A tryptophan in a loop marks one edge of the site on this target, a methyltransferase domain-containing protein from Bacillaceae. The binder is a 64-residue minibinder that pairs a strand with the target's first strand and lays two helices nearby.

Target sequence: MDAVMAINSIEWVEQPLQVLNEFQKVLKPGGKLFLGLLGPTAGPRAHSYQRLYGKEAICNTMMPWEFERLALENGWELMDGMPVYKEEAKKLDTTNLPRFLKQALTFMWVFEFQKK

Starting binder: GFLLLLLDLEKNTVTVIQGPYDEEGRAFYDSMSDEERRLFREAVKILFSYISAQYGVDLTYPPN

Backbone model:
């Protein structure tokens, strides 16, 4: 494969690294991964709340900055990132925030990674 | 639901896989607001347009 796009997918798995490894297997060297990951302000992230009661939940707790670190440590190069903000976050001036704070304000963060 | 796209330029194929969600997966998608559903669809369209331009392929609106 030359490219893989995955959206609203890796938040659902217990072992995100396992999914990243499968993407590496199907991608050619230098192949691209375009991945959309729900940010902290996304409504579906509320499904993880029951974990506070010790219950299983379908949404994992992995935030965009944690996924970014996981990918960089495991054979991916970060090529680009795009925030998707809800209107409340658009009211803020985010221009000079470090990337993890920009990510913290998103509904979704879209990554472009390249397989090393 | 999840959306997965696989692009193979040697075979000139694009495979789009949309998860057939169980009840929990549909509830997860259904917990998005109307704004969030619009933003999700817009993000998918932007990515399709970007990938189309980068690889010289014609990706159109995904099914759904």

Every structure and outcome here comes from computational prediction, not from an assay. Each trial makes substitutions in the reference, the best binder so far.

Problem 1. Binder leucine 3 goes to isoleucine, leucine 6 to phenylalanine and phenylalanine 28 to methionine. Leu3 lies along target Met5 and Ile7, Leu6 against Met1 and Val4, and Phe28 among Trp12, Leu38, Pro44, Ile58 and Cys59. Would you expect a looser hold?

Solution. No, the predicted hold tightens, and this becomes the reference. Both strand positions keep their partners, while Met28 retains only target Trp12. The contacts do not explain the gain.

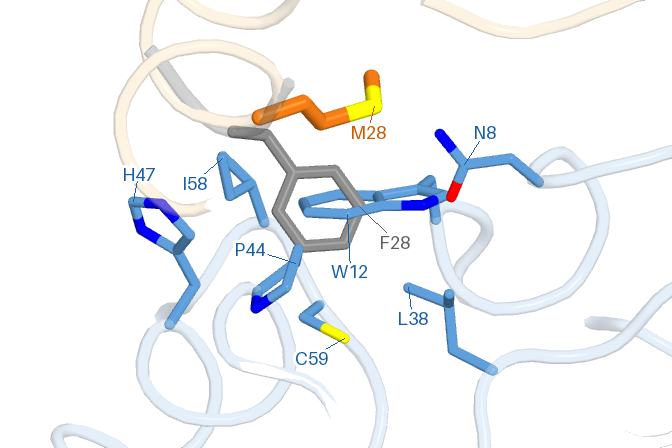
Phenylalanine 28 to methionine near target Trp12, Pro44 and Ile58, with the old side chain gray, the new one orange and target residues blue. These views use one predicted model apiece and draw its polar contacts as dashes; the text goes by what most predictions agree on, which may be fewer bonds.

Problem 2. Glutamate 24 goes to valine and alanine 43 to serine. Glu24 rests on target Ile58, while Ala43 grazes Val84 and Met108. What is the expected affinity change?

Solution. None to speak of, so the reference stays. Val24 still meets target Ile58 and Ser43 remains marginal, suggesting that the glutamate's charge adds little.

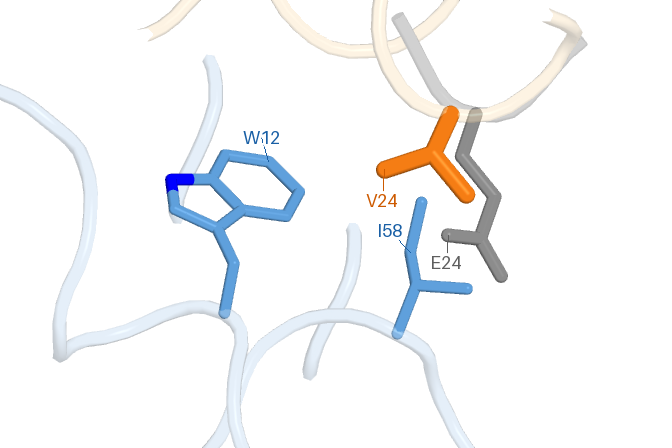
Glutamate 24 to valine, with target Trp12 and Ile58.

Problem 3. Assume glycine 1 goes to methionine, tyrosine 50 to lysine and tyrosine 55 to phenylalanine. Gly1's backbone hydrogen-bonds to target Asn8. Both tyrosines touch target Phe34, with Tyr50 also bonding to Glu112 and Tyr55 reaching Ala3. Is binding predicted to drop?

Solution. No, it is predicted to stay level, and the reference stands. The backbone bond survives, Lys50 forms salt bridges with target Asp80 and Glu112, and Phe55 adds Asp2 and Lys32. The cost of stripping water from charges may offset the new bridges.

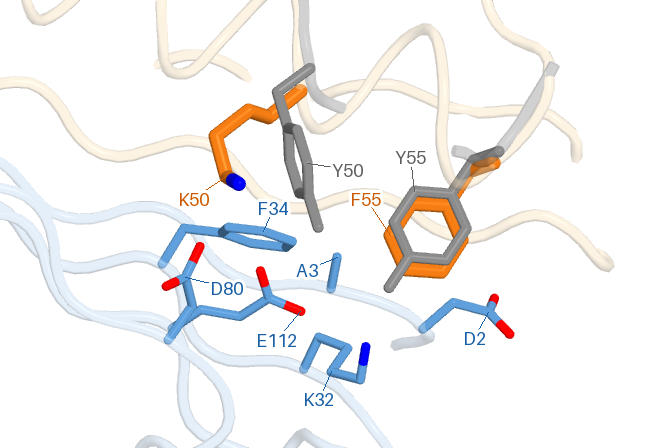
Tyrosine 55 to phenylalanine and tyrosine 50 to lysine, with target Phe34, Asp80 and Glu112.

Problem 4. Leucine 9 goes to tyrosine, glutamate 36 to aspartate and tyrosine 55 to histidine. Leu9 touches target Asp2, and Tyr55 covers Ala3 and Phe34. Glu36 packs against target Ala42 and Phe107, hydrogen-bonds to Gly43's backbone and forms a salt bridge with Lys86. How is predicted binding affected?

Solution. Negatively, by a wide margin. Tyr9 keeps target Asp2, and the shorter Asp36 keeps its polar links but loses some packing. His55 makes no lasting contact, perhaps being too polar for that patch. The blame cannot be apportioned.

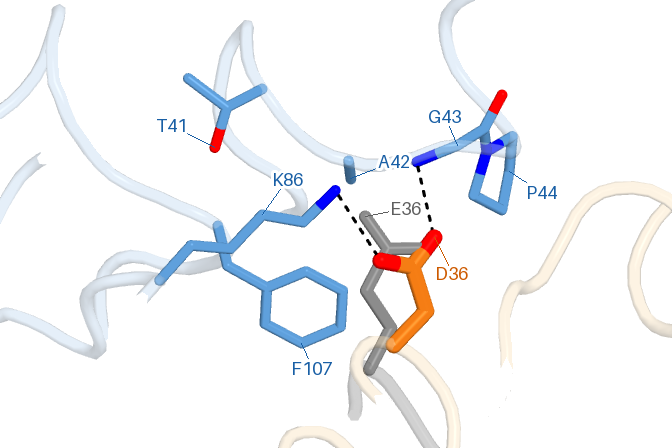
Glutamate 36 to aspartate, with target Gly43, Lys86 and Phe107.

Problem 5. Leucine 7 goes to alanine, leucine 9 to asparagine and glutamate 36 to proline. Leu7 pairs its backbone with target Asp2 and Ala3, Leu9 touches Asp2, and Glu36 bridges to Lys86. Is this harmful or helpful?

Solution. Very harmful, the prediction suggests. The binder can no longer be placed reliably, so new contacts cannot be read. Losing hydrophobic bulk around the strand while putting proline in a helix plausibly unsettles the fold.

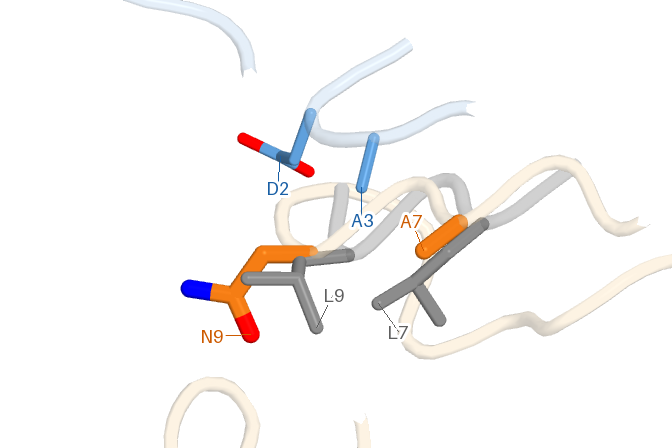
Leucine 7 to alanine and leucine 9 to asparagine, with target Asp2 and Ala3.

Problem 6. Methionine 28 goes to phenylalanine, serine 31 to alanine and valine 44 to alanine. Met28 touches target Trp12, Ser31 meets Pro44 and hydrogen-bonds to His47, and Val44 touches Ile7. Would you expect the hold to loosen?

Solution. No, the modelled hold is about the same, and the reference stays. Phe28 spreads onto target Asn8, Leu38, Pro44 and Ile58, but the His47 bond disappears and Ala44 hardly reaches Ile7. Gains and losses may cancel.

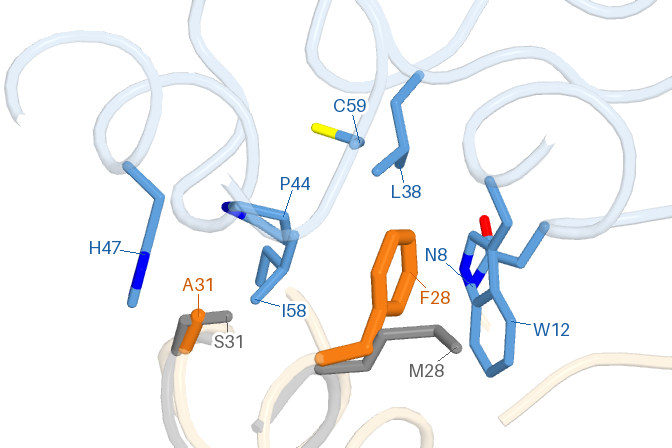
Methionine 28 to phenylalanine and serine 31 to alanine, with target Trp12, Pro44 and His47.

Problem 7. Aspartate 8 goes to lysine, leucine 9 to asparagine and valine 44 to tyrosine. Asp8 touches target Met1 near the like-charged Asp2, Leu9 holds Asp2, and Val44 meets Ile7. What affinity change is expected?

Solution. A decrease. Tyr44 adds target Met5, but Lys8 and Asn9 lose steady contact, and binder Ile3 loses its backbone bond to Ile7. Disturbed strand pairing probably outweighs any relief of charge repulsion.

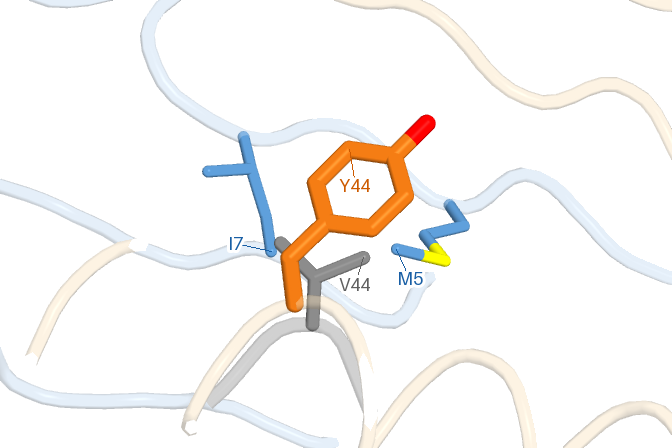
Valine 44 to tyrosine, with target Met5 and Ile7.

Problem 8. Assume leucine 4 goes to aspartate and tyrosine 55 to phenylalanine. Leu4 touches target Ala6, and Tyr55 touches Ala3 and Phe34. Is binding predicted to fall?

Solution. No, it should stay level, leaving the reference in place. Asp4 keeps target Ala6 and hydrogen-bonds to Ser9, while Phe55 again adds Asp2 and Lys32. The tyrosine's hydroxyl looks dispensable.

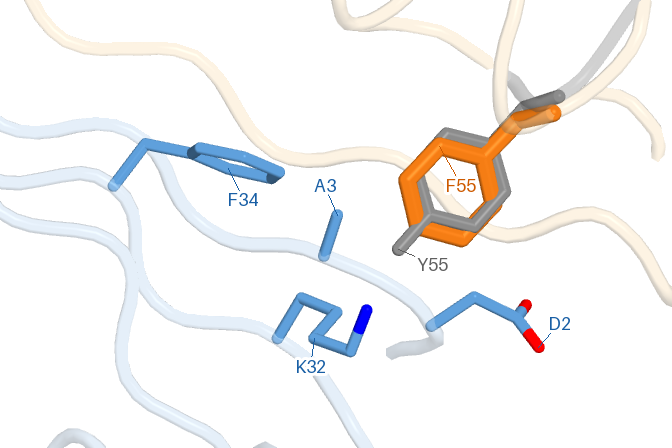
Tyrosine 55 to phenylalanine, with target Asp2, Ala3, Lys32 and Phe34.

Problem 9. Phenylalanine 2 goes to histidine, glutamate 24 to threonine and tyrosine 55 to leucine. The originals touch target Ser9, Ile58, and Ala3 with Phe34, respectively. How is modelled binding affected?

Solution. Negatively. His2 bonds to target Asn8's backbone, and both His2 and Thr24 reach Trp12. Leu55, however, loses Phe34 and only brushes Ala3, so its shorter reach is a plausible cause.

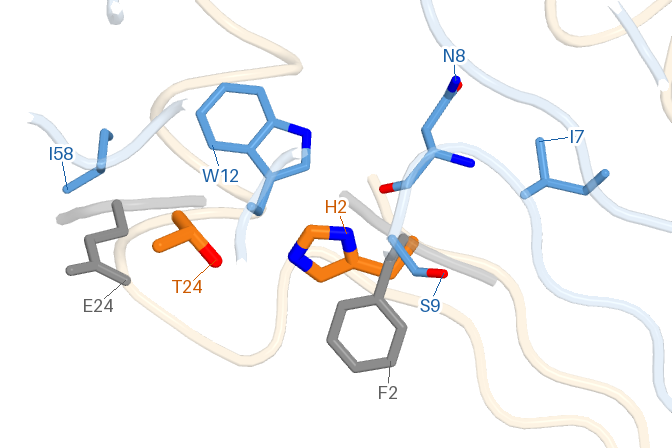
Phenylalanine 2 to histidine and glutamate 24 to threonine, with target Asn8, Trp12 and Ile58.

Problem 10. Phenylalanine 48 goes to methionine and tyrosine 55 to phenylalanine. Phe48 sits on target Met5, and Tyr55 on Ala3 and Phe34. Is the pair harmful or helpful?

Solution. Harmful, by the prediction. Met48 still touches target Met5, but binder Ile3 no longer does. Phe55 makes the same contacts as in earlier neutral trials, so suspicion falls on Met48: a rigid ring may organize this cluster better than a flexible chain.

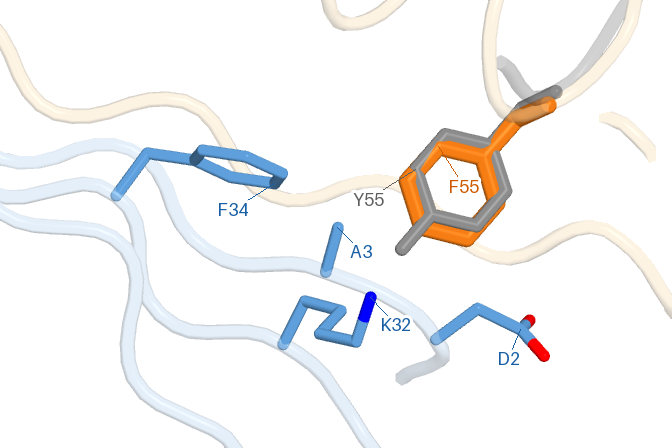
Tyrosine 55 to phenylalanine, with target Ala3, Lys32 and Phe34.

Problem 11. Leucine 9 goes to alanine and glutamate 36 to proline. Leu9 touches target Asp2, while Glu36 engages Ala42, Gly43, Lys86 and Phe107. Would you expect a looser hold?

Solution. Yes, the computed hold is far looser. Ala9 keeps target Asp2, but Pro36 retains only Phe107. The lost salt bridge and hydrogen bond are likely contributors, though Leu9 is also replaced in every steep decline so far.

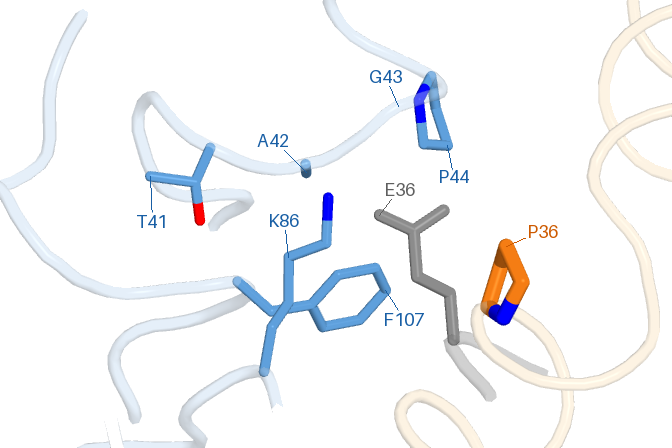
Glutamate 36 to proline, with target Gly43, Lys86 and Phe107.

Problem 12. Glutamate 35 goes to arginine and tyrosine 55 to methionine. Glu35 lies against target Lys86 and bonds to Glu87's backbone despite their like charges. Tyr55 covers target Ala3 and Phe34. What is the expected affinity change?

Solution. A decrease. Arg35 gives up target Lys86 and scarcely meets Glu87, so charge reversal yields no salt bridge. Met55 reaches the same partners as phenylalanine does, which points toward Arg35, although the missing ring could also matter.

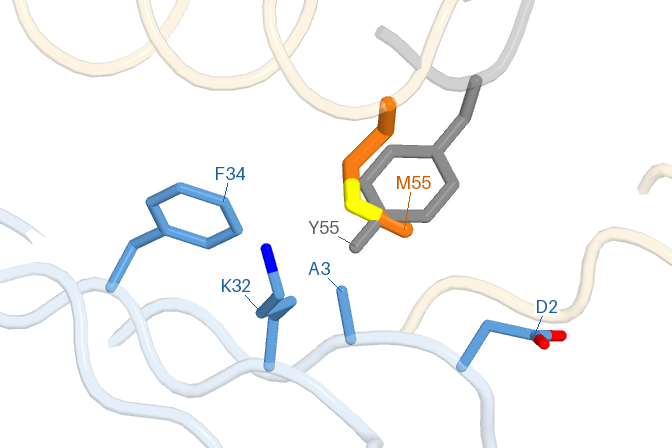
Tyrosine 55 to methionine, with target Asp2, Ala3, Lys32 and Phe34.

Problem 13. Assume leucine 4 goes to methionine, glutamate 36 to phenylalanine and isoleucine 51 to leucine. Leu4 touches target Ala6, Glu36 bonds to Gly43 and Lys86, and Ile51 meets Met5 and Phe34. Is binding predicted to drop?

Solution. Yes, it is predicted to drop. Met4 adds target Phe23 and Leu51 keeps its partners. Phe36 settles against target Leu38, Pro44 and Phe107, but that packing seems a poor trade for glutamate's polar links.

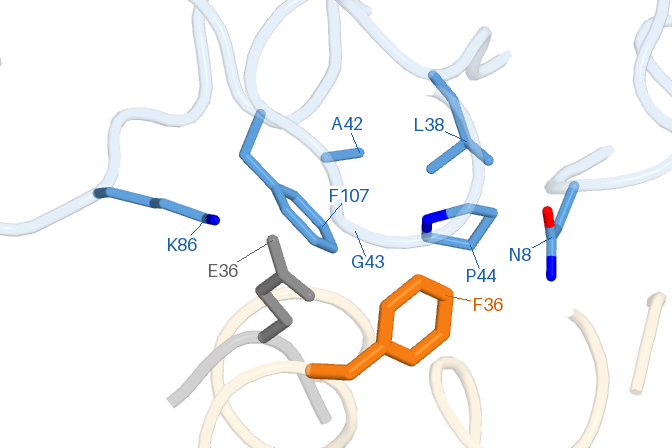
Glutamate 36 to phenylalanine, with target Leu38, Pro44, Lys86 and Phe107.

Problem 14. Glutamate 10 goes to aspartate and glutamine 54 to leucine. Glu10 forms a salt bridge with target Lys28, while Gln54 skims Lys32, Phe34 and Glu112. How is predicted binding affected?

Solution. Positively, and this becomes the reference. Asp10 preserves the bridge, and Leu54 rests against target Lys32, probably along its hydrocarbon stem. Either substitution could be responsible.

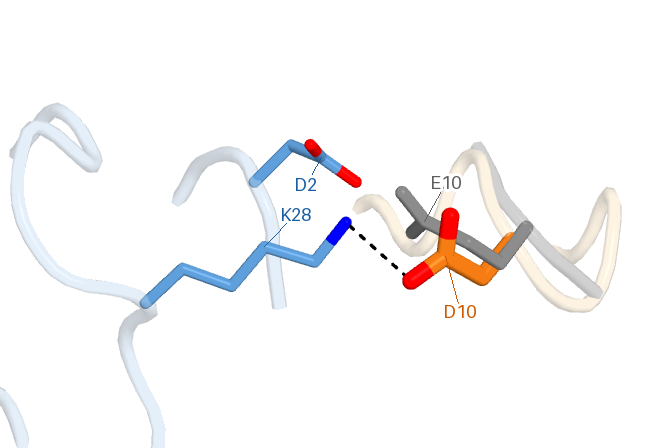
Glutamate 10 to aspartate, with target Asp2 and Lys28.

Problem 15. Alanine 43 goes to leucine, leucine 54 to phenylalanine and tyrosine 55 to lysine. Ala43 grazes target Val84 and Met108, Leu54 touches Lys32, and Tyr55 now touches only Ala3. Is this harmful or helpful?

Solution. Very harmful in the model. Leu43 presses against target Val84, Met108 and Val110, while Phe54 and Lys55 both disengage. The added bulk may lift the helix, or Lys55 may be repelled by target Lys32.

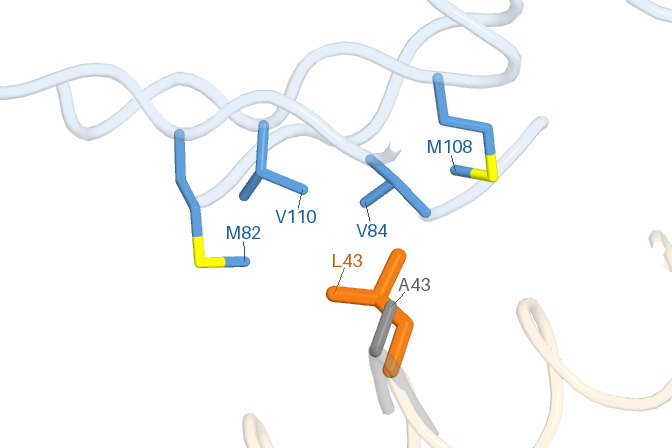
Alanine 43 to leucine, with target Val84, Met108 and Val110.

Problem 16. Leucine 4 goes to glutamate and tyrosine 55 to phenylalanine. Leu4 touches target Ala6, and Tyr55 touches Ala3. Would you expect the hold to loosen?

Solution. No, the predicted hold is essentially unchanged. Glu4 hydrogen-bonds to target Ser9, and Phe55 adds Asp2 and Lys32 as binder Leu54 lets go of Lys32. Position 4 again seems to tolerate an acid.

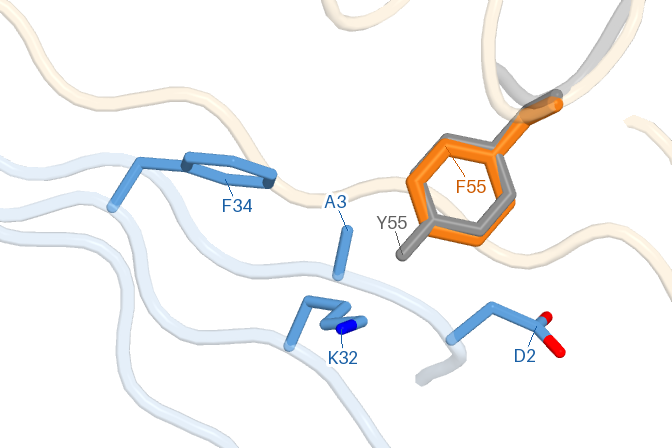
Tyrosine 55 to phenylalanine, with target Asp2, Ala3 and Lys32.

The best design is the one from trial 14, carrying Ile3, Phe6, Asp10, Met28 and Leu54. It is predicted to bind far better than the start, with a confidently modelled interface.

Final binder: GFILLFLDLDKNTVTVIQGPYDEEGRAMYDSMSDEERRLFREAVKILFSYISALYGVDLTYPPN

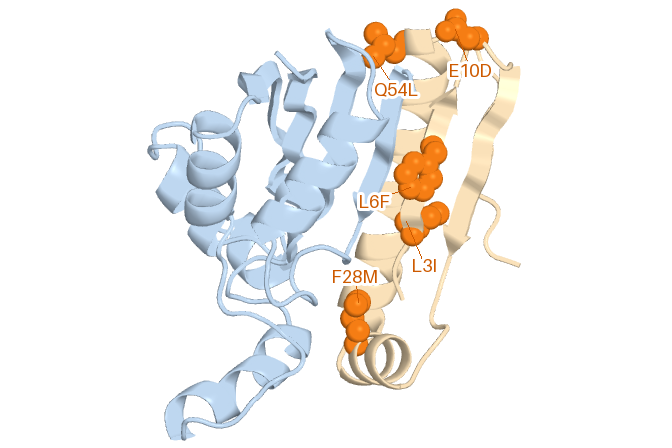
The final complex, with the target pale blue, the binder pale orange and side chains that differ from the start as orange spheres.

The predictions favor a binder strand that pairs with target Asp2 through Ile7, with hydrophobic side chains at binder positions 3, 5, 6 and 7, leucine at 9, and an acid at 10 facing target Lys28. On the second helix, binder Leu39, Phe40, Leu47, Phe48 and Ile51 cover the nonpolar surface formed by target Met5, Ile7, Phe34, Val84, Phe107 and Val110. Glutamates at binder 35 and 36 suit target Lys86 and nearby backbone groups. Binder position 54 does well with leucine, and 55 with tyrosine or phenylalanine, while 4, 24 and 28 appear more forgiving.

Because substitutions come in groups, the warnings are inferences. The predictions argue against replacing binder Leu9, Glu35, Glu36 or Phe48, adding bulk at 43, or putting histidine, lysine or an aliphatic side chain at 55.